# Mutations in an antibody Fv modelled against a DUF306 protein

A lone isoleucine, carried on a β-strand, is the only large aliphatic side chain in an otherwise mostly polar site on the target, a DUF306 domain-containing protein from Sphingomonadales. All structures and statements about binding here come from computation, and none from experiment.

Target sequence: MRTALSLFAFFALSACAGSGIPRIGLGDFSALNVNGAPVTGDRPLTLRLEKEGRASGHGGCNSFSTSYTLESGERITFGPIASTRMACAPEVMEQETRYFAILSAAESYSVYGSGSLSIIAADGRAIRFRR

Starting Fv: VH: QVQLQESGAELVRPGASVKLSCKASGYSFAKSGFNWVKQRPGQGLEWIGNIYVPVGETNYNQKFKDKATLTVDKSSNTAYIQLSSPTSEDSAVYYCTRFDRLLYYWGQGTTLTVSA VL: DIQLTQSPALMSASPGEKVTMTCSASSSGIEIYWYQQKPRSSPKPWIYLASKLASGVPARFSGSGSGTSYSLTISSMEAEDAATYYCQQGLSEPKTFGGGTKLELK

Backbone model:
């Protein structure tokens, strides 16, 4: 028998210990819009957040990789974006440029109750994602 | 925190175009997004539009698309709103706001009065 | 456009009373900001990300909510808290404000 009988009161308790864990979580996200504009083209805009601060995804024309850093206060930044260099239709390329620009300028994130995510640039432009 | 200083109160006649200013202090003007908000006496707040300085993109509330023109001057760290053909319905306090780290910081407001 | 409905439009509270006001949205997937505005003054940032206090906001204030339902609470009313409070959603354009809740000292 565990003499710390109050120890089980601590298990309710795991919720308290979780306060330091980033709310964003690892995994795959797909963009619903880019600064309010609906996603166009044949390919989804994606973001995968991986362990050890690695991120990757697709910008509608090109795949990309980058790094990310999470800090307290709902802060996220991305490192330089390395992408493939395919050419696609002008509308898709313009969308990709906006997508990468917002990620490159990101400073903050917010998580909605459904698990949706926004990545928000310093000037207030945002990408809204779902899982 | 960034300070926003708006231009002084204006009294104009109907039809006389007016340009209001919002001077920002701080290193981040070129990375900033600015919004303009209207508040008529005794009424709530209406978003007019914004300008994202890094990309030069403007977005307008459809209600104000033919009324307001938003610009910036990076050399003076100043955002502007120009109101065309003002009428008495344009009499209001006009606020500029700056987005920074998920907060909107507000200027002191400029009162515009359009007299008969 | 996302409509924000604040309730009540007007309320009174005595010093020490708990105050709760609400902001309801026409759709989910938003972020709620709250502002405090006193007469002849600009709105001041008060709460962001639905629940985080802006710098300098007294700890008696809190925000909560998700989806389409959000609230601002004052745990114990003080005279300086008399003001009009506005909610705003900021991630969808056009950006929109609630109609405001005027809080008076009783």
């Amino acid at each position: 028998m565990r003499t710390a009988l109050s120890l089980f009161a601590f298990f309710a308790l795991s919720a308290c210990a979780g306060s330091g864990i980033p709310r964003i979580g690892l995994g795959d996200f797909s963009a619903l819009n880019v600064n309010g504009a609906p996603v166009t083209g044949d390919r989804p805009l994606t973001l995968r957040l991986e362990k050890e601060g690695r991120a990757s995804g697709h910008g509608g024309c090109n795949s990309f990789s980058t790094s990310y850093t999470l800090e307290s206060g709902e802060r996220i930044t991305f490192g330089p974006i390395a992408s493939t260099r395919m050419a696609c239709a002008p509308e898709v390329m313009e969308q990709e440029t906006r997508y990468f620009a917002i990620l490159s300028a990101a400073e903050s994130y917010s998580v909605y109750g459904s698990g949706s995510l926004s990545i928000i640039a310093a000037d207030g432009r945002a990408i809204r994602f779902r899982r | 925190q960034v300070q926003l200083q708006e231009s002084g109160a204006e009294l104009v006649r109907p039809g006389a175009s007016v340009k209001l200013s919002c001077k920002a202090s701080g290193y981040s003007f070129a990375k900033s997004g600015f919004n303009w908000v209207k508040q008529r006496p005794g009424q709530g707040l209406e978003w007019i539009g914004n300008i994202y300085v890094p990309v030069g993109e403007t977005n307008y509330n459809q209600k104000f698309k033919d009324k307001a023109t938003l610009t910036v001057d990076k050399s003076s760290n100043t955002a502007y709103i120009q109101l065309s053909s003002p009428t008495s319905e344009d009499s209001a306090v006009y606020y500029c706001t700056r987005f920074d780290r998920l907060l909107y910081y507000w200027g002191q407001g400029t009162t515009l009065t359009v007299s008969a | 456009d996302i409509q924000l409905t604040q309730s009540p439009a007007l309320m009174s509270a005595s010093p020490g009373e708990k105050v709760t006001m609400t902001c309801s949205a026409s759709s989910s997937g938003i972020e709620i900001y709250w502002y405090q505005q006193k007469p002849r003054s600009s709105p001041k940032p008060w709460i962001y990300l639905a629940s985080k206090l802006a710098s300098g906001v007294p700890a008696r204030f809190s925000g909560s909510g998700s989806g389409t339902s959000y609230s601002l609470t004052i745990s114990s009313m003080e005279a300086e808290d008399a003001a009009t409070y506005y909610c705003q959603q900021g991630l969808s354009e056009p950006k929109t404000f609630g109609g405001g809740t005027k809080l008076e000292l009783k």

Residues were numbered sequentially along each chain. Each mutant was made from, and compared with, the baseline, meaning the best design up to that point.

## Light-chain E31F/E93D

The light-chain E31F/E93D mutant was predicted to bind much more weakly than the starting Fv. In CDR-L1, Glu31 had hydrogen-bonded to target Ser110 and rested against Tyr112, while Glu93 in CDR-L3 had grazed target Asn35. Phenylalanine could not supply that hydrogen bond, and aspartate shortened the reach of position 93. The mutant could not be placed reliably on the target, leaving the cause uncertain.

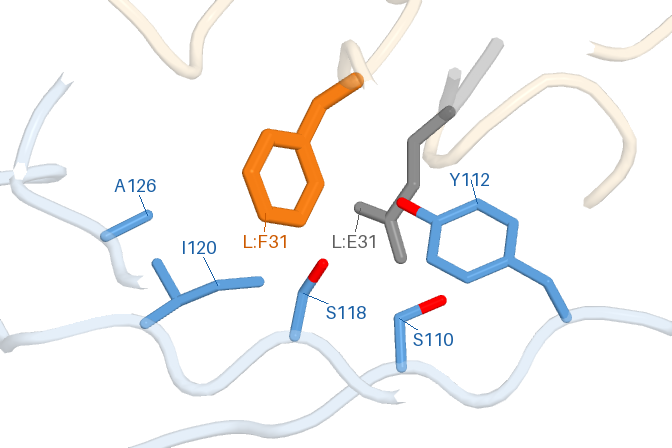
Light-chain E31F is shown near target Ser110, Tyr112 and Ile120, with the old side chain gray, the new one orange and target residues blue. Here and below, any dashes link polar atoms that lie close in one sampled model; only those that persist from model to model count as bonds in the text.

## Heavy-chain K31F and light-chain G29W/E31Q/L49Y

Heavy-chain K31F with light-chain G29W/E31Q/L49Y was also predicted to bind far more weakly, and gave no dependable model. Heavy-chain Lys31 had skimmed target Ala122 and Asp123. Light-chain Gly29 had brushed target Tyr112 and Arg128, and Leu49, like Glu31, had contacted Ser110. The new aromatic rings may have crowded these positions, although their effect could not be separated from the loss of the Glu31 charge.

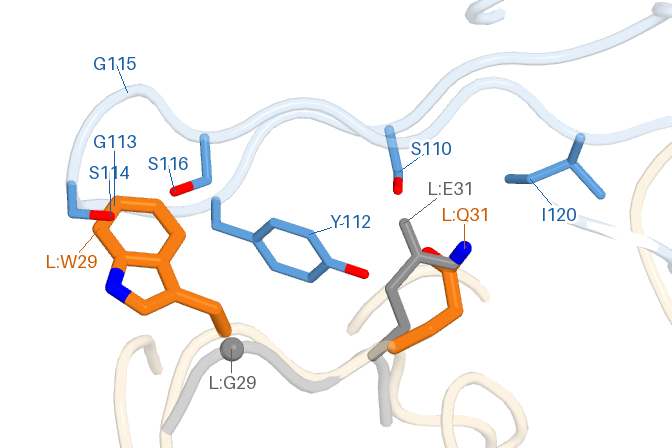
Light-chain E31Q and G29W are overlaid on the earlier pose near target Ser110, Tyr112 and Ile120.

## Heavy-chain P54T/L102I and light-chain K52Q/L91I

Predicted binding was much weaker for heavy-chain P54T/L102I with light-chain K52Q/L91I. Heavy-chain Thr54 only grazed target Asp123, where proline had packed, and Ile102 lost the leucine's contact with target Ser108. Light-chain Gln52 no longer held target Glu74, whose charge lysine had complemented. Ile91 remained marginal, its light contacts shifting toward target Asn33, Asn35 and Gly36. These losses together plausibly loosened the interface.

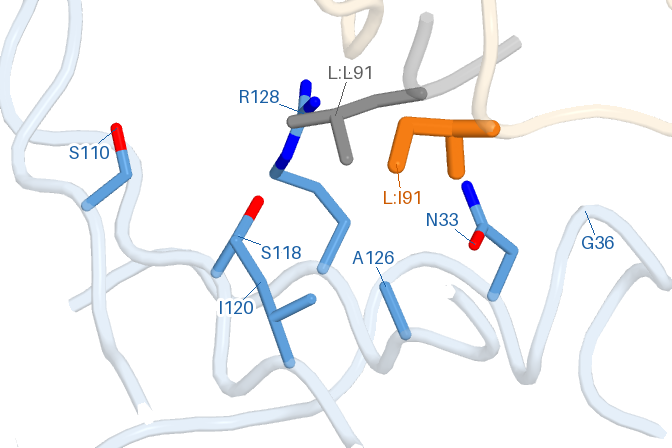
Light-chain L91I is shown near target Asn33, Gly36, Ala126 and Arg128.

## Heavy-chain E57R and light-chain E31T

Pairing heavy-chain E57R with light-chain E31T gave a mutant predicted to bind much more weakly. Glu57, in CDR-H2, had no persistent target contact, but reversing its charge may have been unfavorable near an arginine-rich site. Threonine may also have been too short to replace Glu31 against target Ser110 and Tyr112. No trustworthy pose was available to distinguish these explanations.

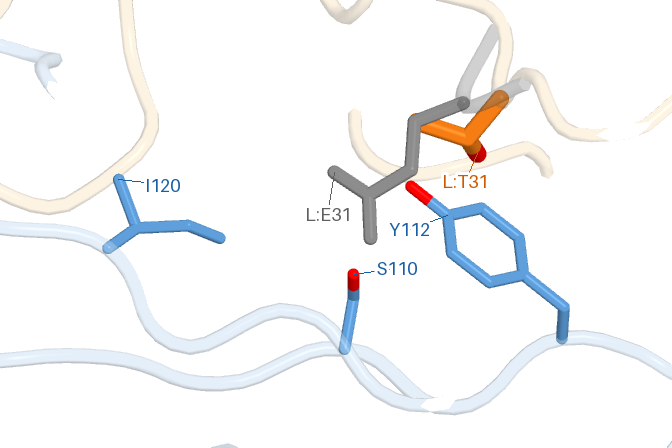
Light-chain E31T is superimposed on the earlier pose beside target Ser110, Tyr112 and Ile120.

## Heavy-chain G33L and light-chain I30V/E31D/L91F

The mutant carrying heavy-chain G33L and light-chain I30V/E31D/L91F was predicted to bind far more weakly. Heavy-chain Gly33 had just reached target Asp123, while light-chain Ile30 and Leu91 had both brushed target Tyr112. The mutations added bulk at positions 33 and 91 and shortened positions 30 and 31. Aspartate kept the charge of Glu31 but perhaps not its reach to target Ser110; the pose was too uncertain to tell.

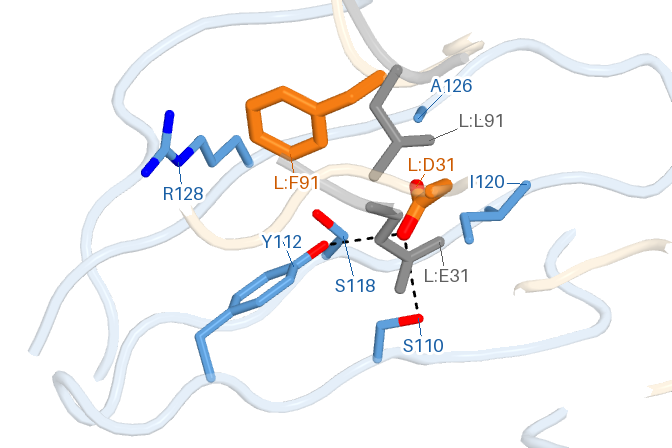
Light-chain E31D and L91F are shown near target Ser110, Tyr112, Ala126 and Arg128.

## Heavy-chain G33N/E57W

Heavy-chain G33N/E57W was likewise predicted to bind much more weakly, with no well-defined complex. Neither original residue had made substantial contact. Both replacements of Gly33 had now fared poorly, suggesting little room beside target Asp123, but the bulky Trp57 could equally have been responsible here.

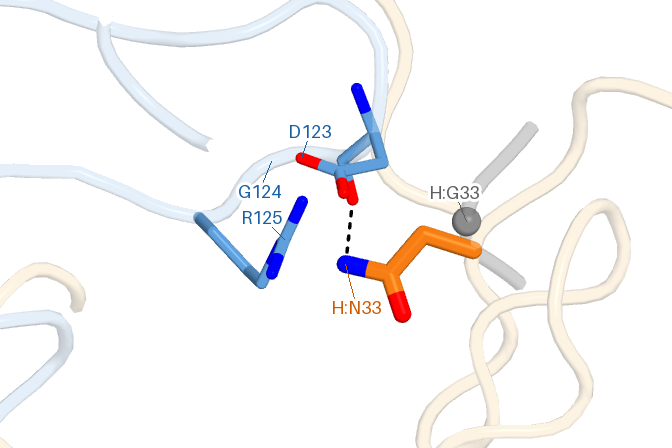
Heavy-chain G33N is shown beside target Asp123, Gly124 and Arg125.

## Light-chain E31F/L91P

Light-chain E31F/L91P was predicted to bind more tightly and became the baseline. Phe31 exchanged the glutamate's contacts with target Ser110 and Tyr112 for packing against Ser118, Ile120 and Ala126, a largely uncharged patch suited to an aromatic ring. Pro91 settled against target Asn35, whereas leucine had made only glancing contacts. Light-chain Leu49 and Lys52 lost their packing against target Ser110 and Glu74, respectively, although Lys52 was salt-bridged to Glu74 in the new baseline.

E31F had fared poorly alongside E93D, so its value apparently depended on context. The smaller, rigid proline may have let the ring seat itself, or Asp93 may have caused the earlier decline.

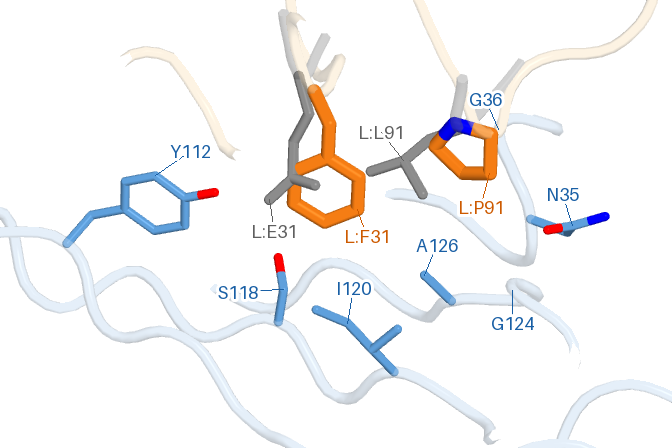
Light-chain E31F and L91P are shown near target Asn35, Ser118, Ile120 and Ala126, with the old binder laid onto the new pose.

## Heavy-chain F99L and light-chain F31Y/K52E/P91L

Combining heavy-chain F99L with light-chain F31Y/K52E/P91L was predicted to bind much more weakly than the new baseline. Phe99, in CDR-H3, had covered target Ile120, Asp123 and Gly124, and leucine offered less surface. In the light chain, Tyr31 added a hydroxyl to the other ring on Ile120, Glu52 replaced the salt-bridge partner of target Glu74 with a like charge, and Leu91 removed the proline beside target Asn35. Any of these could explain the absence of a reliable pose.

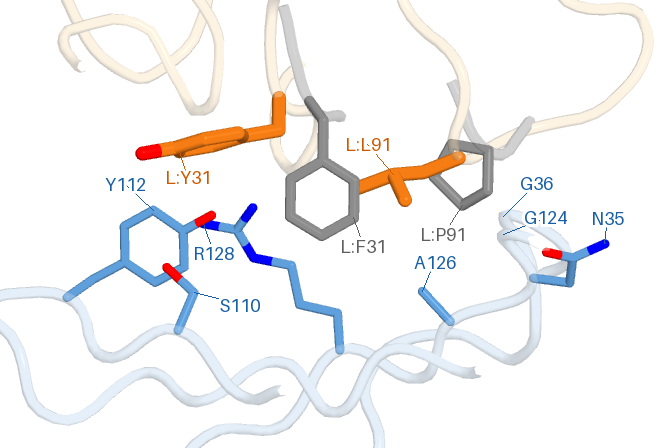
Light-chain F31Y and P91L are overlaid on the earlier pose near target Asn35, Tyr112 and Ala126.

## Heavy-chain K31R/Y52D/F99N and light-chain K52H

Far weaker binding was predicted for heavy-chain K31R/Y52D/F99N with light-chain K52H, and its placement was uncertain. Heavy-chain Tyr52 had hydrogen-bonded to target Asn35 while lying against Asp123 and Arg125. Replacing both it and Phe99 with short polar residues probably stripped away much of the packing. Histidine, mostly neutral, was also an unlikely substitute for lysine opposite target Glu74. K31R retained the charge of a peripheral residue.

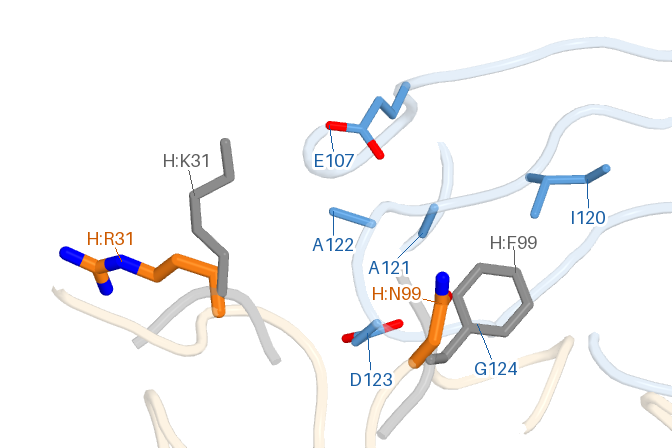
Heavy-chain F99N and K31R are superimposed on the earlier pose near target Glu107, Ile120, Ala122 and Asp123.

## Heavy-chain Y27N/Y52E/V55D and light-chain E93N

Heavy-chain Y27N/Y52E/V55D with light-chain E93N was predicted to bind much more weakly and yielded no credible complex. Heavy-chain Tyr52 and Val55 had both lain against target Arg125. Acids might have paired with that arginine, but they sacrificed nonpolar surface and risked repelling each other and target Asp123. Heavy-chain Tyr27 had only skimmed target Glu107 and Ala122, as light-chain Glu93 had Asn35.

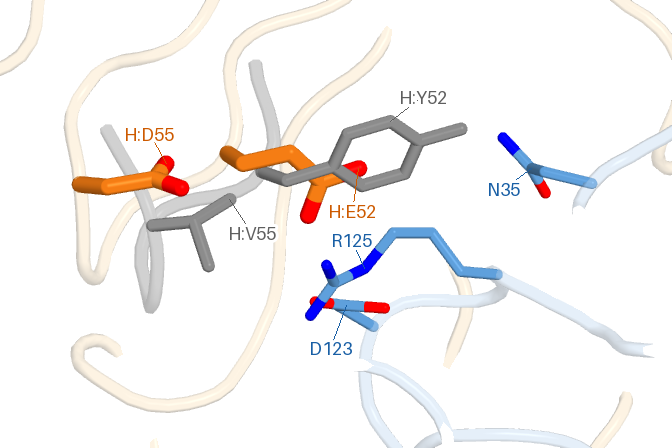
Heavy-chain Y52E and V55D are laid onto the earlier pose beside target Asn35, Asp123 and Arg125.

## Heavy-chain E57S and light-chain P91L

The heavy-chain E57S and light-chain P91L mutant was predicted to bind far more weakly, again without a dependable pose. In this baseline, Glu57 formed a salt bridge with target Arg98 that serine could not make. P91L removed the proline from target Asn35 and restored the Phe31–Leu91 pairing of the first mutant. The result was consistent with Phe31 needing Pro91, but the missing salt bridge offered another explanation.

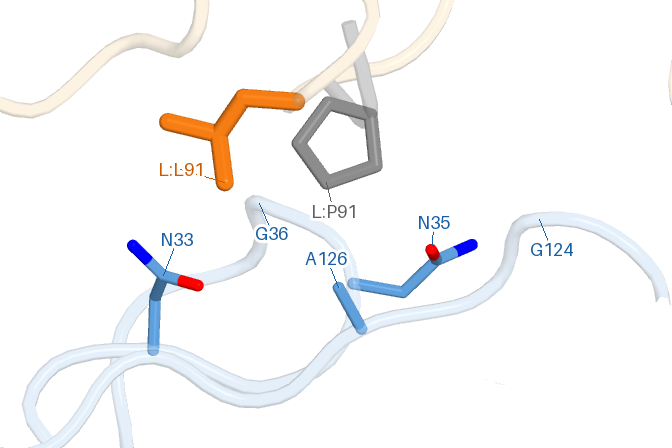
Light-chain P91L is overlaid on the earlier pose near target Asn33, Asn35, Gly36 and Ala126.

## Heavy-chain G56D/D100H

Heavy-chain G56D/D100H was predicted to bind more tightly, and both mutations were carried forward. Neither position contacted the target consistently before or after, and the only new interaction was an unfavorable approach of heavy-chain Arg101 to target Arg75. The contacts therefore did not explain the gain; altered loop shape or longer-range electrostatics may have contributed.

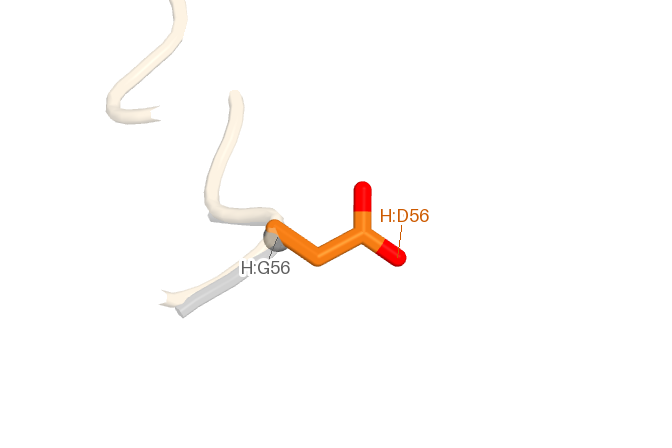
Heavy-chain G56D is shown with no target residue close enough to draw.

## Heavy-chain Y27F/F99Y

Exchanging aromatic residues in heavy-chain Y27F/F99Y produced a mutant predicted to bind much more weakly. Tyr99 kept the phenylalanine's contacts with target Ile120, Ala122, Asp123 and Gly124, but heavy-chain Leu102 lost its packing against Ile120. Phe27 gave up the tyrosine's faint contacts with target Glu107 and Ala122. The added hydroxyl at position 99 may have been costly to bury, although these modest contact changes did not fully account for so large a decline.

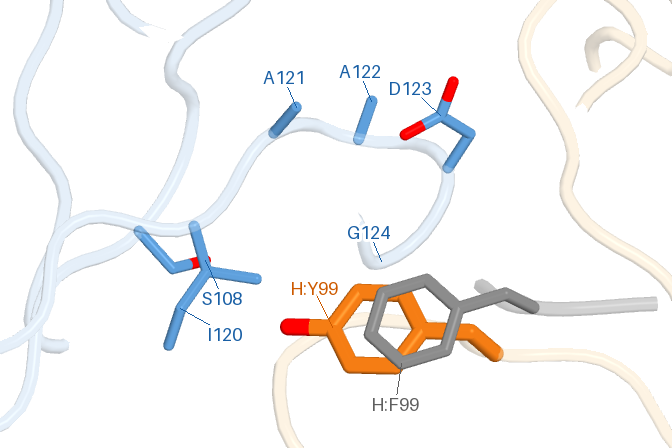
Heavy-chain F99Y is shown with target Ile120, Ala122, Asp123 and Gly124.

## Heavy-chain P54D/L102N/L103I and light-chain A50D

Tighter binding was predicted for heavy-chain P54D/L102N/L103I with light-chain A50D, which became the baseline. Heavy-chain Asp54 traded the proline's packing against target Asp123 for a salt bridge with Arg125, despite Asp123's nearby negative charge. Asn102 hydrogen-bonded to target Ser108, where leucine had packed against Ser108 and Ile120. Position 103 stayed out of contact. Light-chain Asp50 just reached target Tyr112, which alanine had not, and Phe31 gained target Ser110 while losing Ala126. The new polar pairings plausibly drove the gain, but no mutation was tested alone.

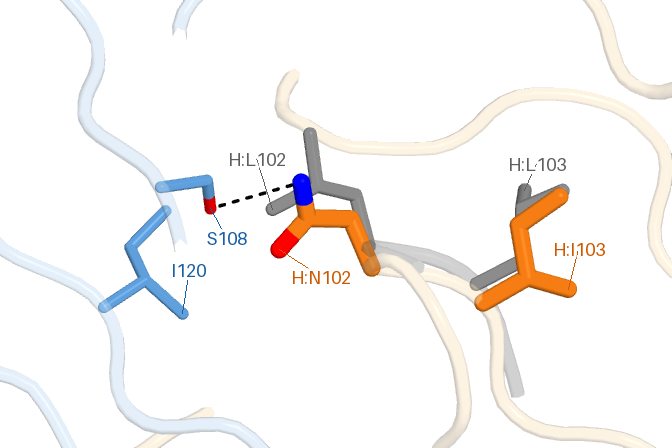
Heavy-chain L102N and L103I are shown with target Ser108 and Ile120.

## The final design and the target's preferences

The best design carried heavy-chain P54D/G56D/D100H/L102N/L103I and light-chain E31F/A50D/L91P. It was predicted to bind much more tightly than the starting Fv, through a confidently modelled interface.

Final Fv: VH: QVQLQESGAELVRPGASVKLSCKASGYSFAKSGFNWVKQRPGQGLEWIGNIYVDVDETNYNQKFKDKATLTVDKSSNTAYIQLSSPTSEDSAVYYCTRFHRNIYYWGQGTTLTVSA VL: DIQLTQSPALMSASPGEKVTMTCSASSSGIFIYWYQQKPRSSPKPWIYLDSKLASGVPARFSGSGSGTSYSLTISSMEAEDAATYYCQQGPSEPKTFGGGTKLELK

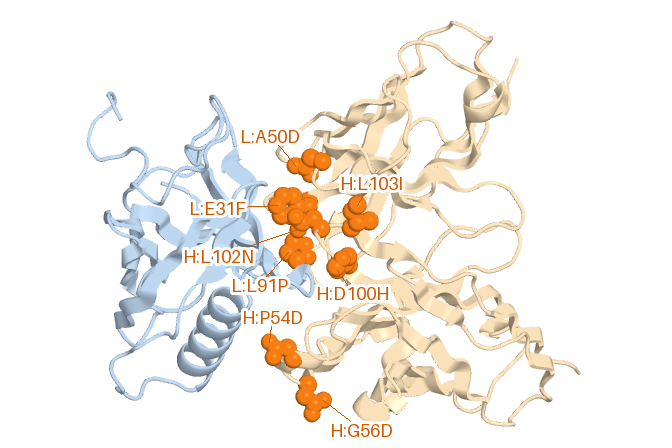
The final complex is shown with the target pale blue, the binder pale orange and side chains differing from the start as orange spheres.

The predictions favored nonpolar cover for target Ile120, supplied by heavy-chain Phe99 and light-chain Phe31 and Leu49. Phe31 succeeded only alongside light-chain Pro91, which finally lay against target Asn35 and Ala126. Heavy-chain Tyr52 and Val55 packed against target Arg125, with the tyrosine also hydrogen-bonding to Asn35.

Around this core, the models favored matched polar partners. Heavy-chain Asp54 paired with target Arg125, heavy-chain Glu57 and light-chain Glu93 with target Arg98, light-chain Lys52 with target Glu74, and heavy-chain Asn102 with target Ser108. The backbones of light-chain Gly29 and Ile30 hydrogen-bonded to target Asn33 and Arg128, respectively.

Because mutations always came in groups, the cautions remained tentative. The predictions argued against enlarging heavy-chain Gly33, replacing heavy-chain Tyr52 with an acid, exchanging heavy-chain Phe99 even for tyrosine, restoring light-chain Leu91 alongside Phe31, or removing the charges of heavy-chain Glu57 and light-chain Lys52.